# Side-chain substitutions in a minibinder against a PadR family regulator

A binder at this site has to cover small, nonpolar and aromatic side chains while also satisfying the exposed backbone groups and charged residues around them, many of them arginines. The target is a PadR family transcriptional regulator from Streptomyces scopuliridis, and the binder has 93 residues.

Target sequence: MREFQRGAVRLHILHYAAEEEIHGAWMTEELARHGCQISPGTVYPALHRLEADGLLVSEQQVVDGRSRRGCKATEAGKQALAEDRRASKELAREVLGNDAP

Starting binder: SREAREEARRIIRENAEGAKELDIDDEEYVEMTLKQLEKQAKSVEDLKEFANMVKEFIEEYESEEEKDEAREKALYALRRLKELIERRIRELQ

Computed backbone of the complex, before any changes:
Amino acid sequence: MREFQRGAVRLHILHYAAEEEIHGAWMTEELARHGCQISPGTVYPALHRLEADGLLVSEQQVVDGRSRRGCKATEAGKQALAEDRRASKELAREVLGNDAP
Amino acid sequence: SREAREEARRIIRENAEGAKELDIDDEEYVEMTLKQLEKQAKSVEDLKEFANMVKEFIEEYESEEEKDEAREKALYALRRLKELIERRIRELQ
């Protein structure tokens, strides 16, 4: 269960970070909109791991007098996203089949 | 409610475990955890109950025989969270 959830969080983070800078707070709320019960305790470590792997870069910022960490995908992160999207599409085809009635 | 208490407990547990992978002075992390807990609270009494839950997790981590850096990170996050909850309670009273 946790491994699947981590994979979905990773894909979501890379999806948004490839197009614009994101914050952990924003990402947590965005995942909640998709019906996921995701806490900061899941999102922030995922951001940290992606940065450690070179897929994100982050910078601490001050927004409205509060410290916030903004993250953007690196080129390696964009490539990992493309690979993850291909793998997810292939898995969905095998699990759900090619039949689209 | 039972569902709100279970969700709060999950949020607190994940806060402590997630902290093991982070820097211990990440203010945003603990502040966002408080915000999520507040969504589960219907009253100041709920927040007091959540503070007691945090205390229970602190006691569990303190009782562990292995005293490594990860444990200390979890404890730091829990102690900061408890302080923030208690401050919020004072602000609302």
């Amino acid at each position: 269960m946790r491994e699947f959830q981590r994979g979905a969080v990773r894909l979501h983070i890379l999806h948004y970070a490839a197009e614009e800078e994101i914050h952990g707070a924003w990402m947590t709320e965005e995942l909640a909109r998709h019906g996921c019960q995701i806490s900061p305790g899941t999102v922030y470590p995922a951001l940290h791991r992606l940065e450690a792997d070179g897929l994100l870069v982050s910078e601490q910022q001050v927004v409205d007098g509060r410290s916030r960490r903004g993250c953007k995908a690196t080129e390696a992160g964009k490539q990992a996203l493309a690979e993850d999207r291909r793998a997810s599409k292939e898995l969905a085809r095998e699990v759900l089949g090619n039949d689209a009635p | 409610s039972r569902e709100a208490r279970e969700e709060a407990r999950r949020i607190i547990r994940e806060n402590a475990e997630g902290a093991k992978e982070l820097d211990i002075d990440d203010e945003e992390y603990v502040e966002m955890t408080l915000k999520q807990l507040e969504k589960q609270a219907k009253s100041v009494e709920d927040l007091k109950e959540f503070a007691n839950m945090v205390k229970e997790f602190i006691e569990e981590y303190e009782s562990e025989e292995e005293k490594d850096e990860a444990r200390e990170k979890a404890l730091y996050a829990l102690r900061r969270l408890k302080e923030l909850i208690e401050r919020r309670i004072r602000e609302l009273q």

All structures are predictions, and the binding outcomes are computed from them, not measured. Each mutant is made from and compared with the working design, the best one so far. Substitutions are always in the binder.

## 1. D26→N and T33→N

Loop residue D26 grazes target Y44, and T33 in helix 2 grazes target P40. The mutant is predicted to bind worse and is dropped. N33 sits closer against P40, but binder Q36 loses its hydrogen bond to the target I38 backbone, and binder E31 its salt bridge to target R68. Either substitution could be responsible.

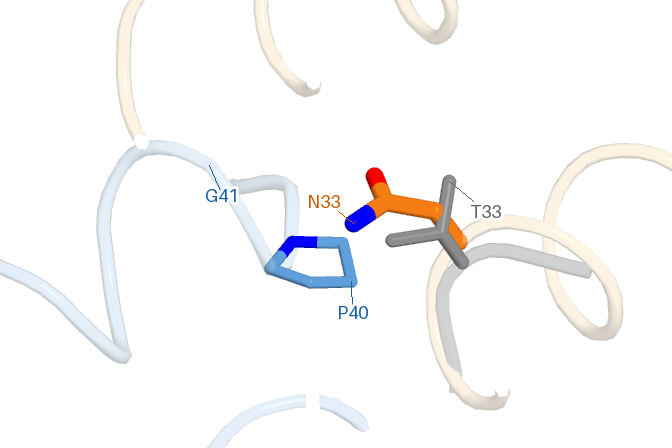
T33→N beside target P40 and G41, with the old side chain gray, the new one orange and target residues blue. Each close-up shows one of several predicted models, with close polar atoms joined by dashes; the description keeps to bonds found in a majority of the models.

## 2. L22→W

L22, in the loop after helix 1, rests against target Y44 and H48. Tryptophan is predicted to impair binding, so leucine stays. The indole keeps both contacts and reaches target R69, while the E31 salt bridge to target R68 disappears. Its bulk may shift the loop unfavorably.

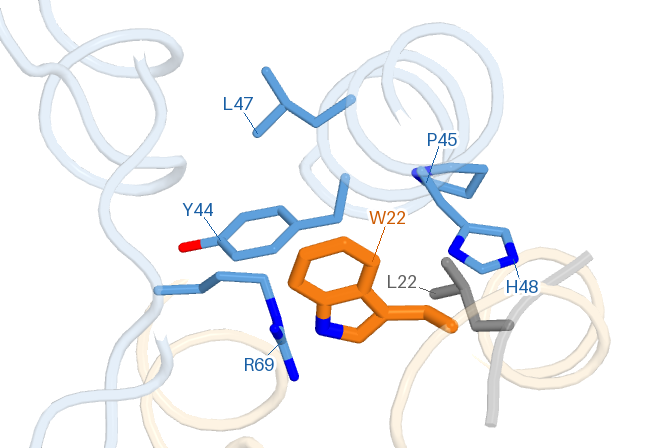
L22→W with target Y44, P45, H48 and R69.

## 3. E7→N and K42→E

E7 in helix 1 brushes target Q37, and loop residue K42 has no lasting target contact. Predicted affinity is essentially unchanged, and neither substitution is kept. The new residues are equally peripheral, which probably explains why the charge changes matter so little.

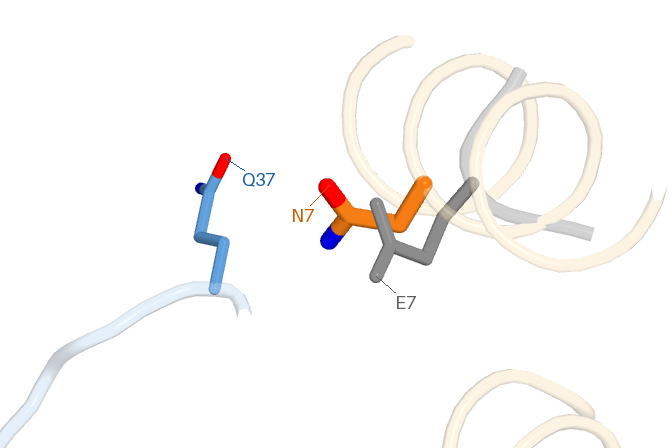
E7→N near target Q37.

## 4. E21→H and E28→A

E21 in helix 1 lies against target P45, forms a salt bridge with R49 and hydrogen-bonds to H48 through its own backbone. Loop residue E28 contacts target R68 and hydrogen-bonds to Y44 and the R69 backbone. The mutant ranks far worse and is discarded. It cannot be placed reliably on the target. Removing both carboxylates from a basic surface is a plausible cause, though their shares are unknown.

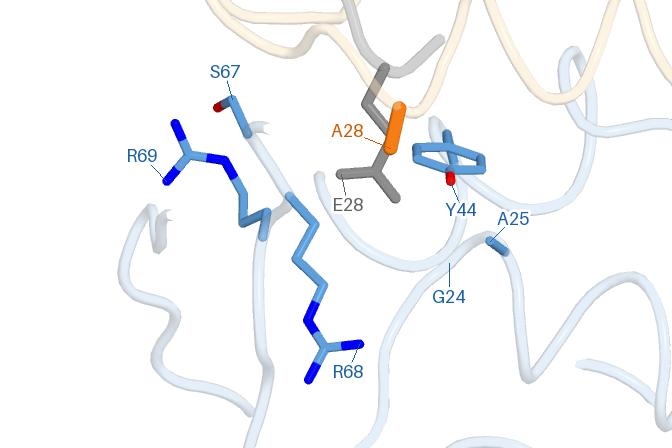
E28→A with target Y44, R68 and R69.

## 5. R10→T

R10 in helix 1 lies along target Q37 and hydrogen-bonds to its backbone. The mutant ranks about the same and is not adopted. The shorter threonine makes no persistent contact, suggesting that this edge interaction is dispensable.

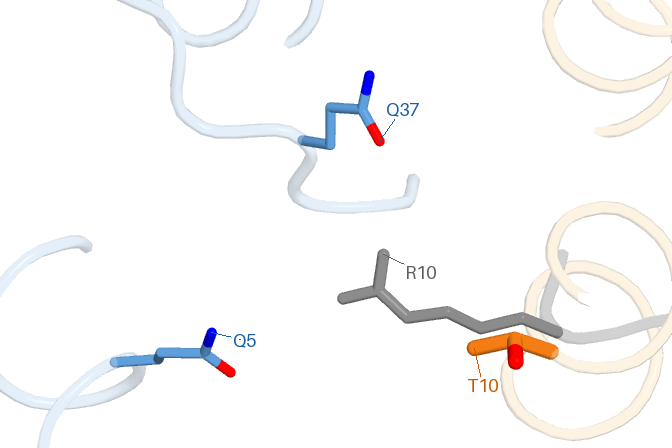
R10→T near target Q5 and Q37.

## 6. E14→K

E14 in helix 1 hydrogen-bonds to target S39. With lysine, predicted affinity is much lower, and glutamate is retained. K14 trades S39 for contact with target G41 and a hydrogen bond to T42, and the E31 salt bridge to target R68 is lost. The site appears to prefer a carboxylate that can accept a hydrogen bond from the serine.

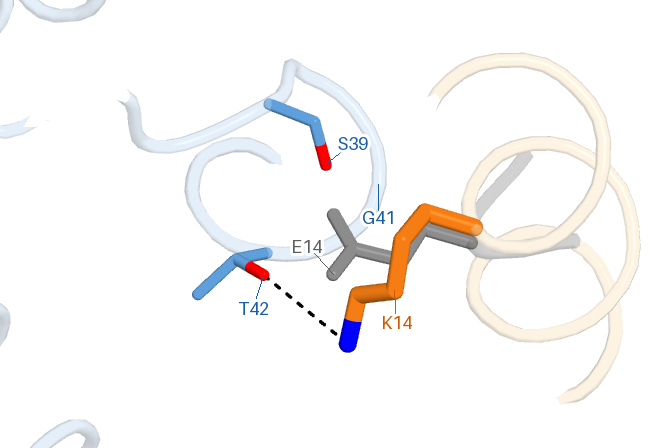
E14→K with target S39, G41 and T42.

## 7. Q36→R

Q36 in helix 2 sits against target S39 and hydrogen-bonds to the I38 backbone. Arginine is predicted to impair binding severely and is rejected. No dependable binding mode emerges. A neutral amide probably fits against this stretch of backbone in a way that the longer, charged side chain cannot.

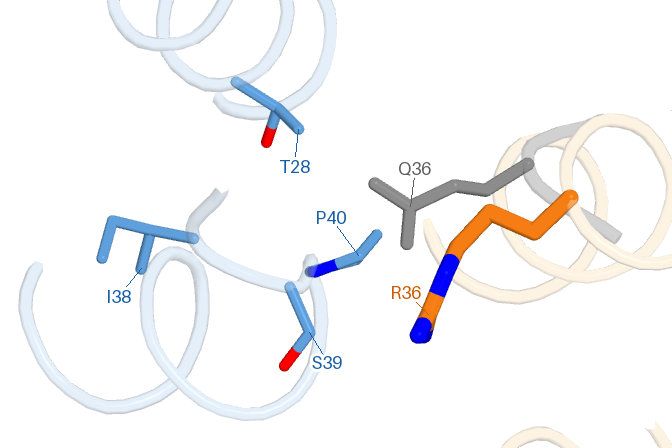
Q36→R with target I38, S39 and P40.

## 8. E14→R and N15→Q

In helix 1, E14 hydrogen-bonds to target S39 and N15 skims target G41. This mutant is predicted to bind far worse and is set aside. R14 only grazes S39 and G41, Q15 has no stable contact, and binder Q36 loses its backbone hydrogen bond. The result fits mutant 6 in disfavoring a long cation at position 14, although N15→Q may contribute.

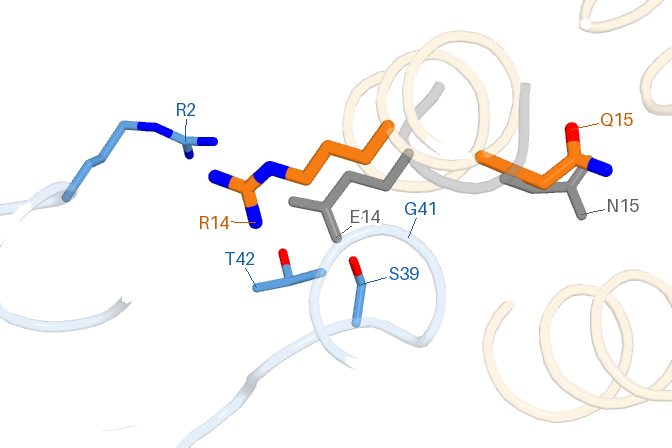
E14→R and N15→Q with target S39, G41 and T42.

## 9. E7→P and E28→D

E7 lightly touches target Q37, while E28 engages target Y44, R68 and the R69 backbone. The mutant ranks better and becomes the working design. P7 is clear of the target, and D28 keeps only the Y44 contact and hydrogen bond. Binder D25 gains a salt bridge to target R69, binder E27 meets target S67 and binder L22 meets target P45, while E31 loses its bridge to target R68. The shorter acid may let the loop settle differently, but proline's effect is not isolated.

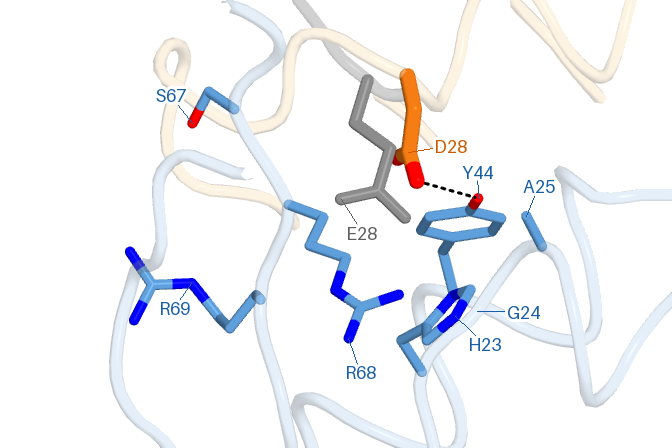
E28→D with target Y44, S67, R68 and R69.

## 10. M32→A and K39→Q

In helix 2, M32 covers target A25, T28, E29 and P40, and K39 grazes target E29. Together the substitutions are predicted to improve binding, and both are carried forward. A32 still meets A25 and P40, Q39 has no regular contact, and binder D28 now reaches target R68 as binder E27 leaves S67. A methyl group may seat the helix more comfortably, though neither substitution is tested alone.

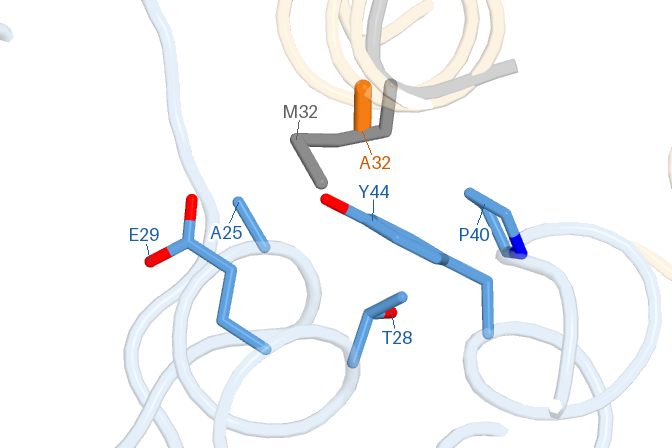
M32→A with target A25, T28, E29 and P40.

## 11. I24→N and D28→H

In the loop, I24 brushes target R69, while D28 contacts target R68 and hydrogen-bonds to Y44. Predicted binding is little changed, so the working design stands. N24 makes no consistent contact. H28 gives up Y44 but lies against target R66 and R68 and hydrogen-bonds to the S67 backbone, while binder E14 gains a hydrogen bond to target T42. These gains may offset the loss.

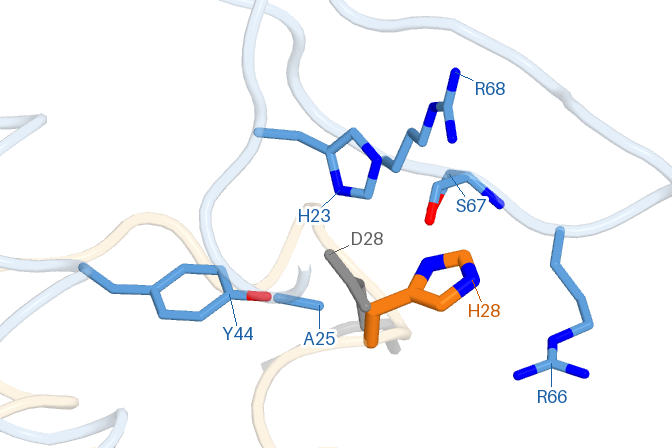
D28→H with target Y44, R66, S67 and R68.

## 12. D23→Q

Loop residue D23 has only marginal contact with target H48. The mutant ranks level with the working design and is not kept. Q23 is just as marginal, and although neighboring contacts shift, the charge here seems to matter little.

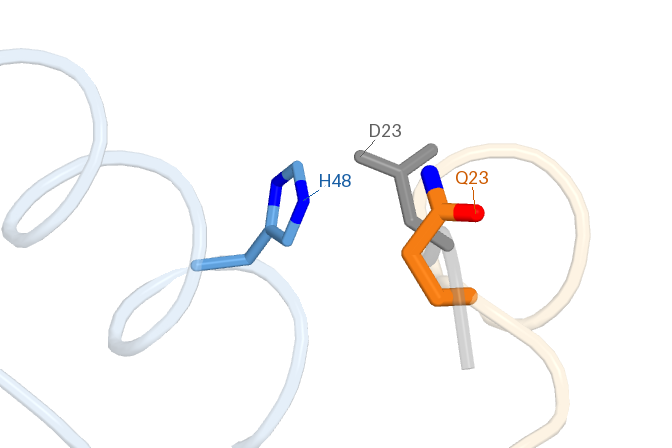
D23→Q beside target H48.

## 13. D26→Y

D26 now skims target Q60, S67 and R69. Tyrosine leaves predicted affinity about the same, and aspartate remains. The ring finds no stable partner, so it probably adds little to a position that is only loosely engaged in this design.

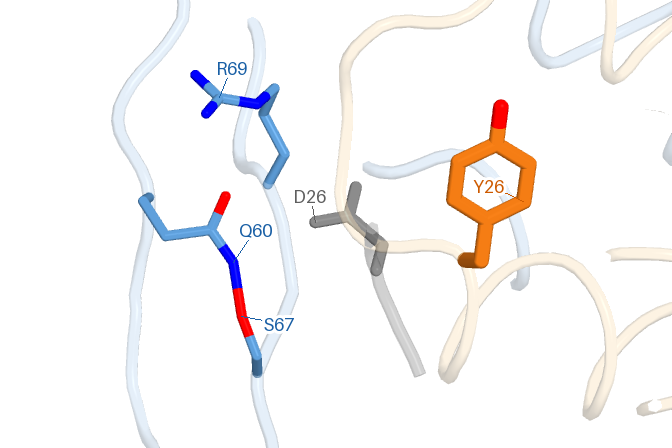
D26→Y near target Q60, S67 and R69.

## 14. E27→D

Loop residue E27 grazes target R66 and S67. The mutant is predicted to bind better and becomes the working design. D27 nestles against target Y44 and hydrogen-bonds to the R69 backbone, and binder A32 also meets Y44. Because the charge is unchanged, the gain likely comes from geometry, with the shorter side chain placing its carboxylate where the target backbone can reach it.

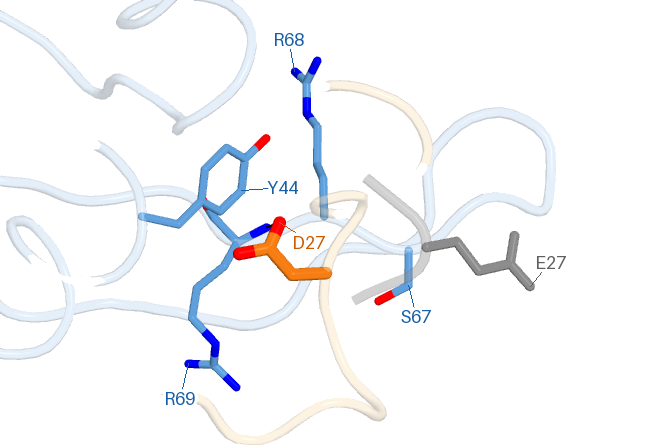
E27→D with target Y44, S67, R68 and R69, the old binder laid onto the new pose.

## 15. G18→Q and D28→H

G18 in helix 1 lightly contacts target G41 and P45, and D28 hydrogen-bonds to target Y44 and lies against R68. Predicted affinity is far lower, and the mutant is dropped. Its position on the target is uncertain. Histidine was tolerated in mutant 11, which points to crowding by Q18, but the loop has since acquired D27 and may no longer accommodate H28.

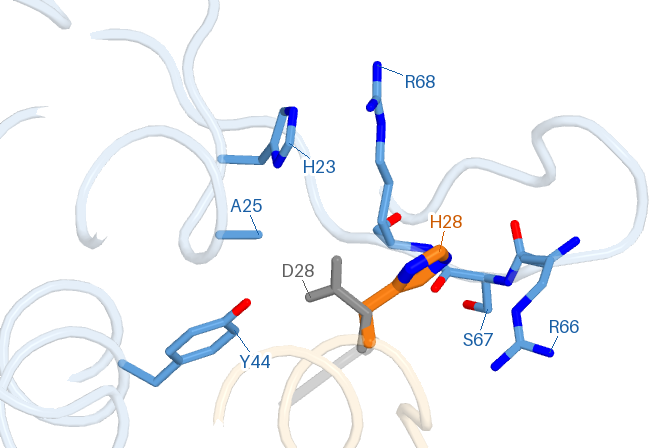
D28→H with target Y44, R66, S67 and R68, the mutant laid onto the earlier design's pose.

## 16. L22→N and D26→L

L22 covers target Y44, P45 and H48, and D26 now contacts target Q60 and forms a salt bridge with R69. The mutant ranks much worse and is discarded. No credible arrangement of the complex results. Placing an amide on a largely nonpolar patch and removing an ion pair could each be costly.

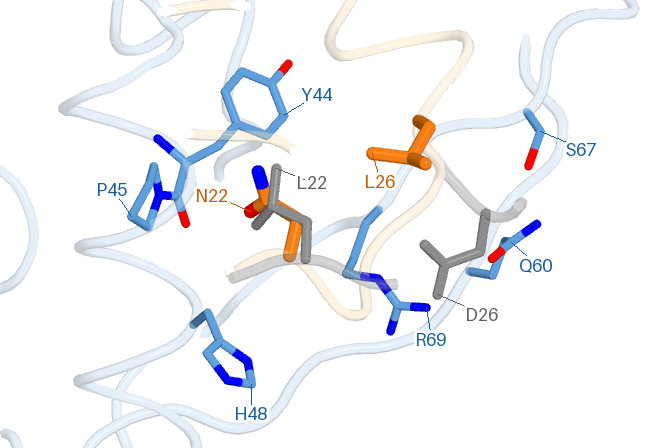
L22→N and D26→L with target Y44, P45, H48, Q60 and R69.

## 17. L22→E

L22 again starts against target Y44, P45 and H48. Glutamate is predicted to bind worse, so leucine is kept. E22 retains only Y44, and binder E21 and D28 lose their hydrogen bonds to target H48 and Y44, respectively, despite new contacts from binder D25 and D26. Together with mutant 2, this suggests that the patch suits a medium-sized hydrophobic residue.

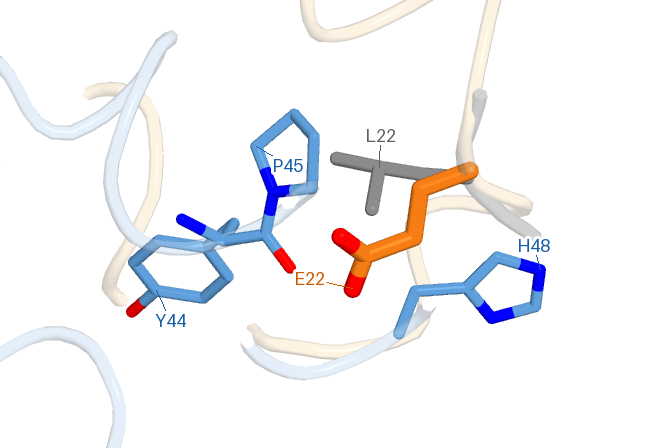
L22→E with target Y44, P45 and H48.

## The final design

Mutant 14 is the best overall, carrying E7→P, E27→D, E28→D, M32→A and K39→Q. It is predicted to bind far better than the starting design, with a confidently modelled interface.

Final binder: SREAREPARRIIRENAEGAKELDIDDDDYVEATLKQLEQQAKSVEDLKEFANMVKEFIEEYESEEEKDEAREKALYALRRLKELIERRIRELQ

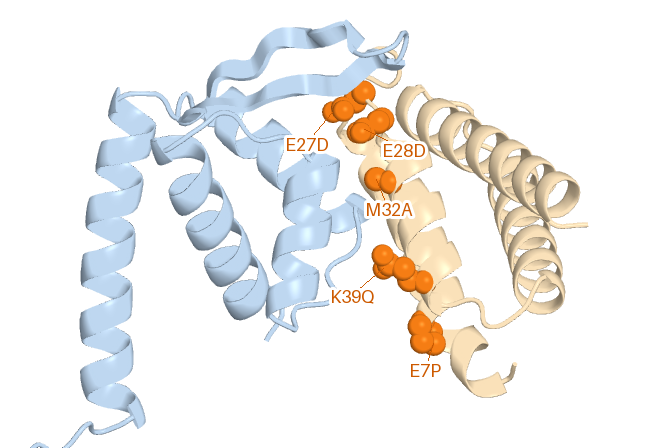
The final complex, with the target pale blue, the binder pale orange and side chains that differ from the start as orange spheres.

## What the target wants from a binder

The predictions favor a compact, mostly nonpolar center, with binder L22 over target Y44, P45 and H48, and binder Y29 and A32 around target P40 and Y44. Flanking it, they favor a carboxylate at binder position 14 for target S39 and a neutral amide at 36 for the target I38 backbone.

Acids suit the basic side of the site. The clearest gain comes from aspartate at binder position 27, bonded to the target R69 backbone, with D28 alongside bonded to Y44. Binder E21, D26 and E31 pair with target R49, R69 and R66, respectively, and binder K35 with target E29, though the individual value of these pairs is not established.

The predictions disfavor long cations at binder positions 14 and 36, bulky or polar replacements for L22 and, less certainly, enlarging G18. Binder positions 7, 10, 23 and 42 appear tolerant. Throughout, fit seems to matter more than reach, since every accepted mutant shortens a side chain at the interface.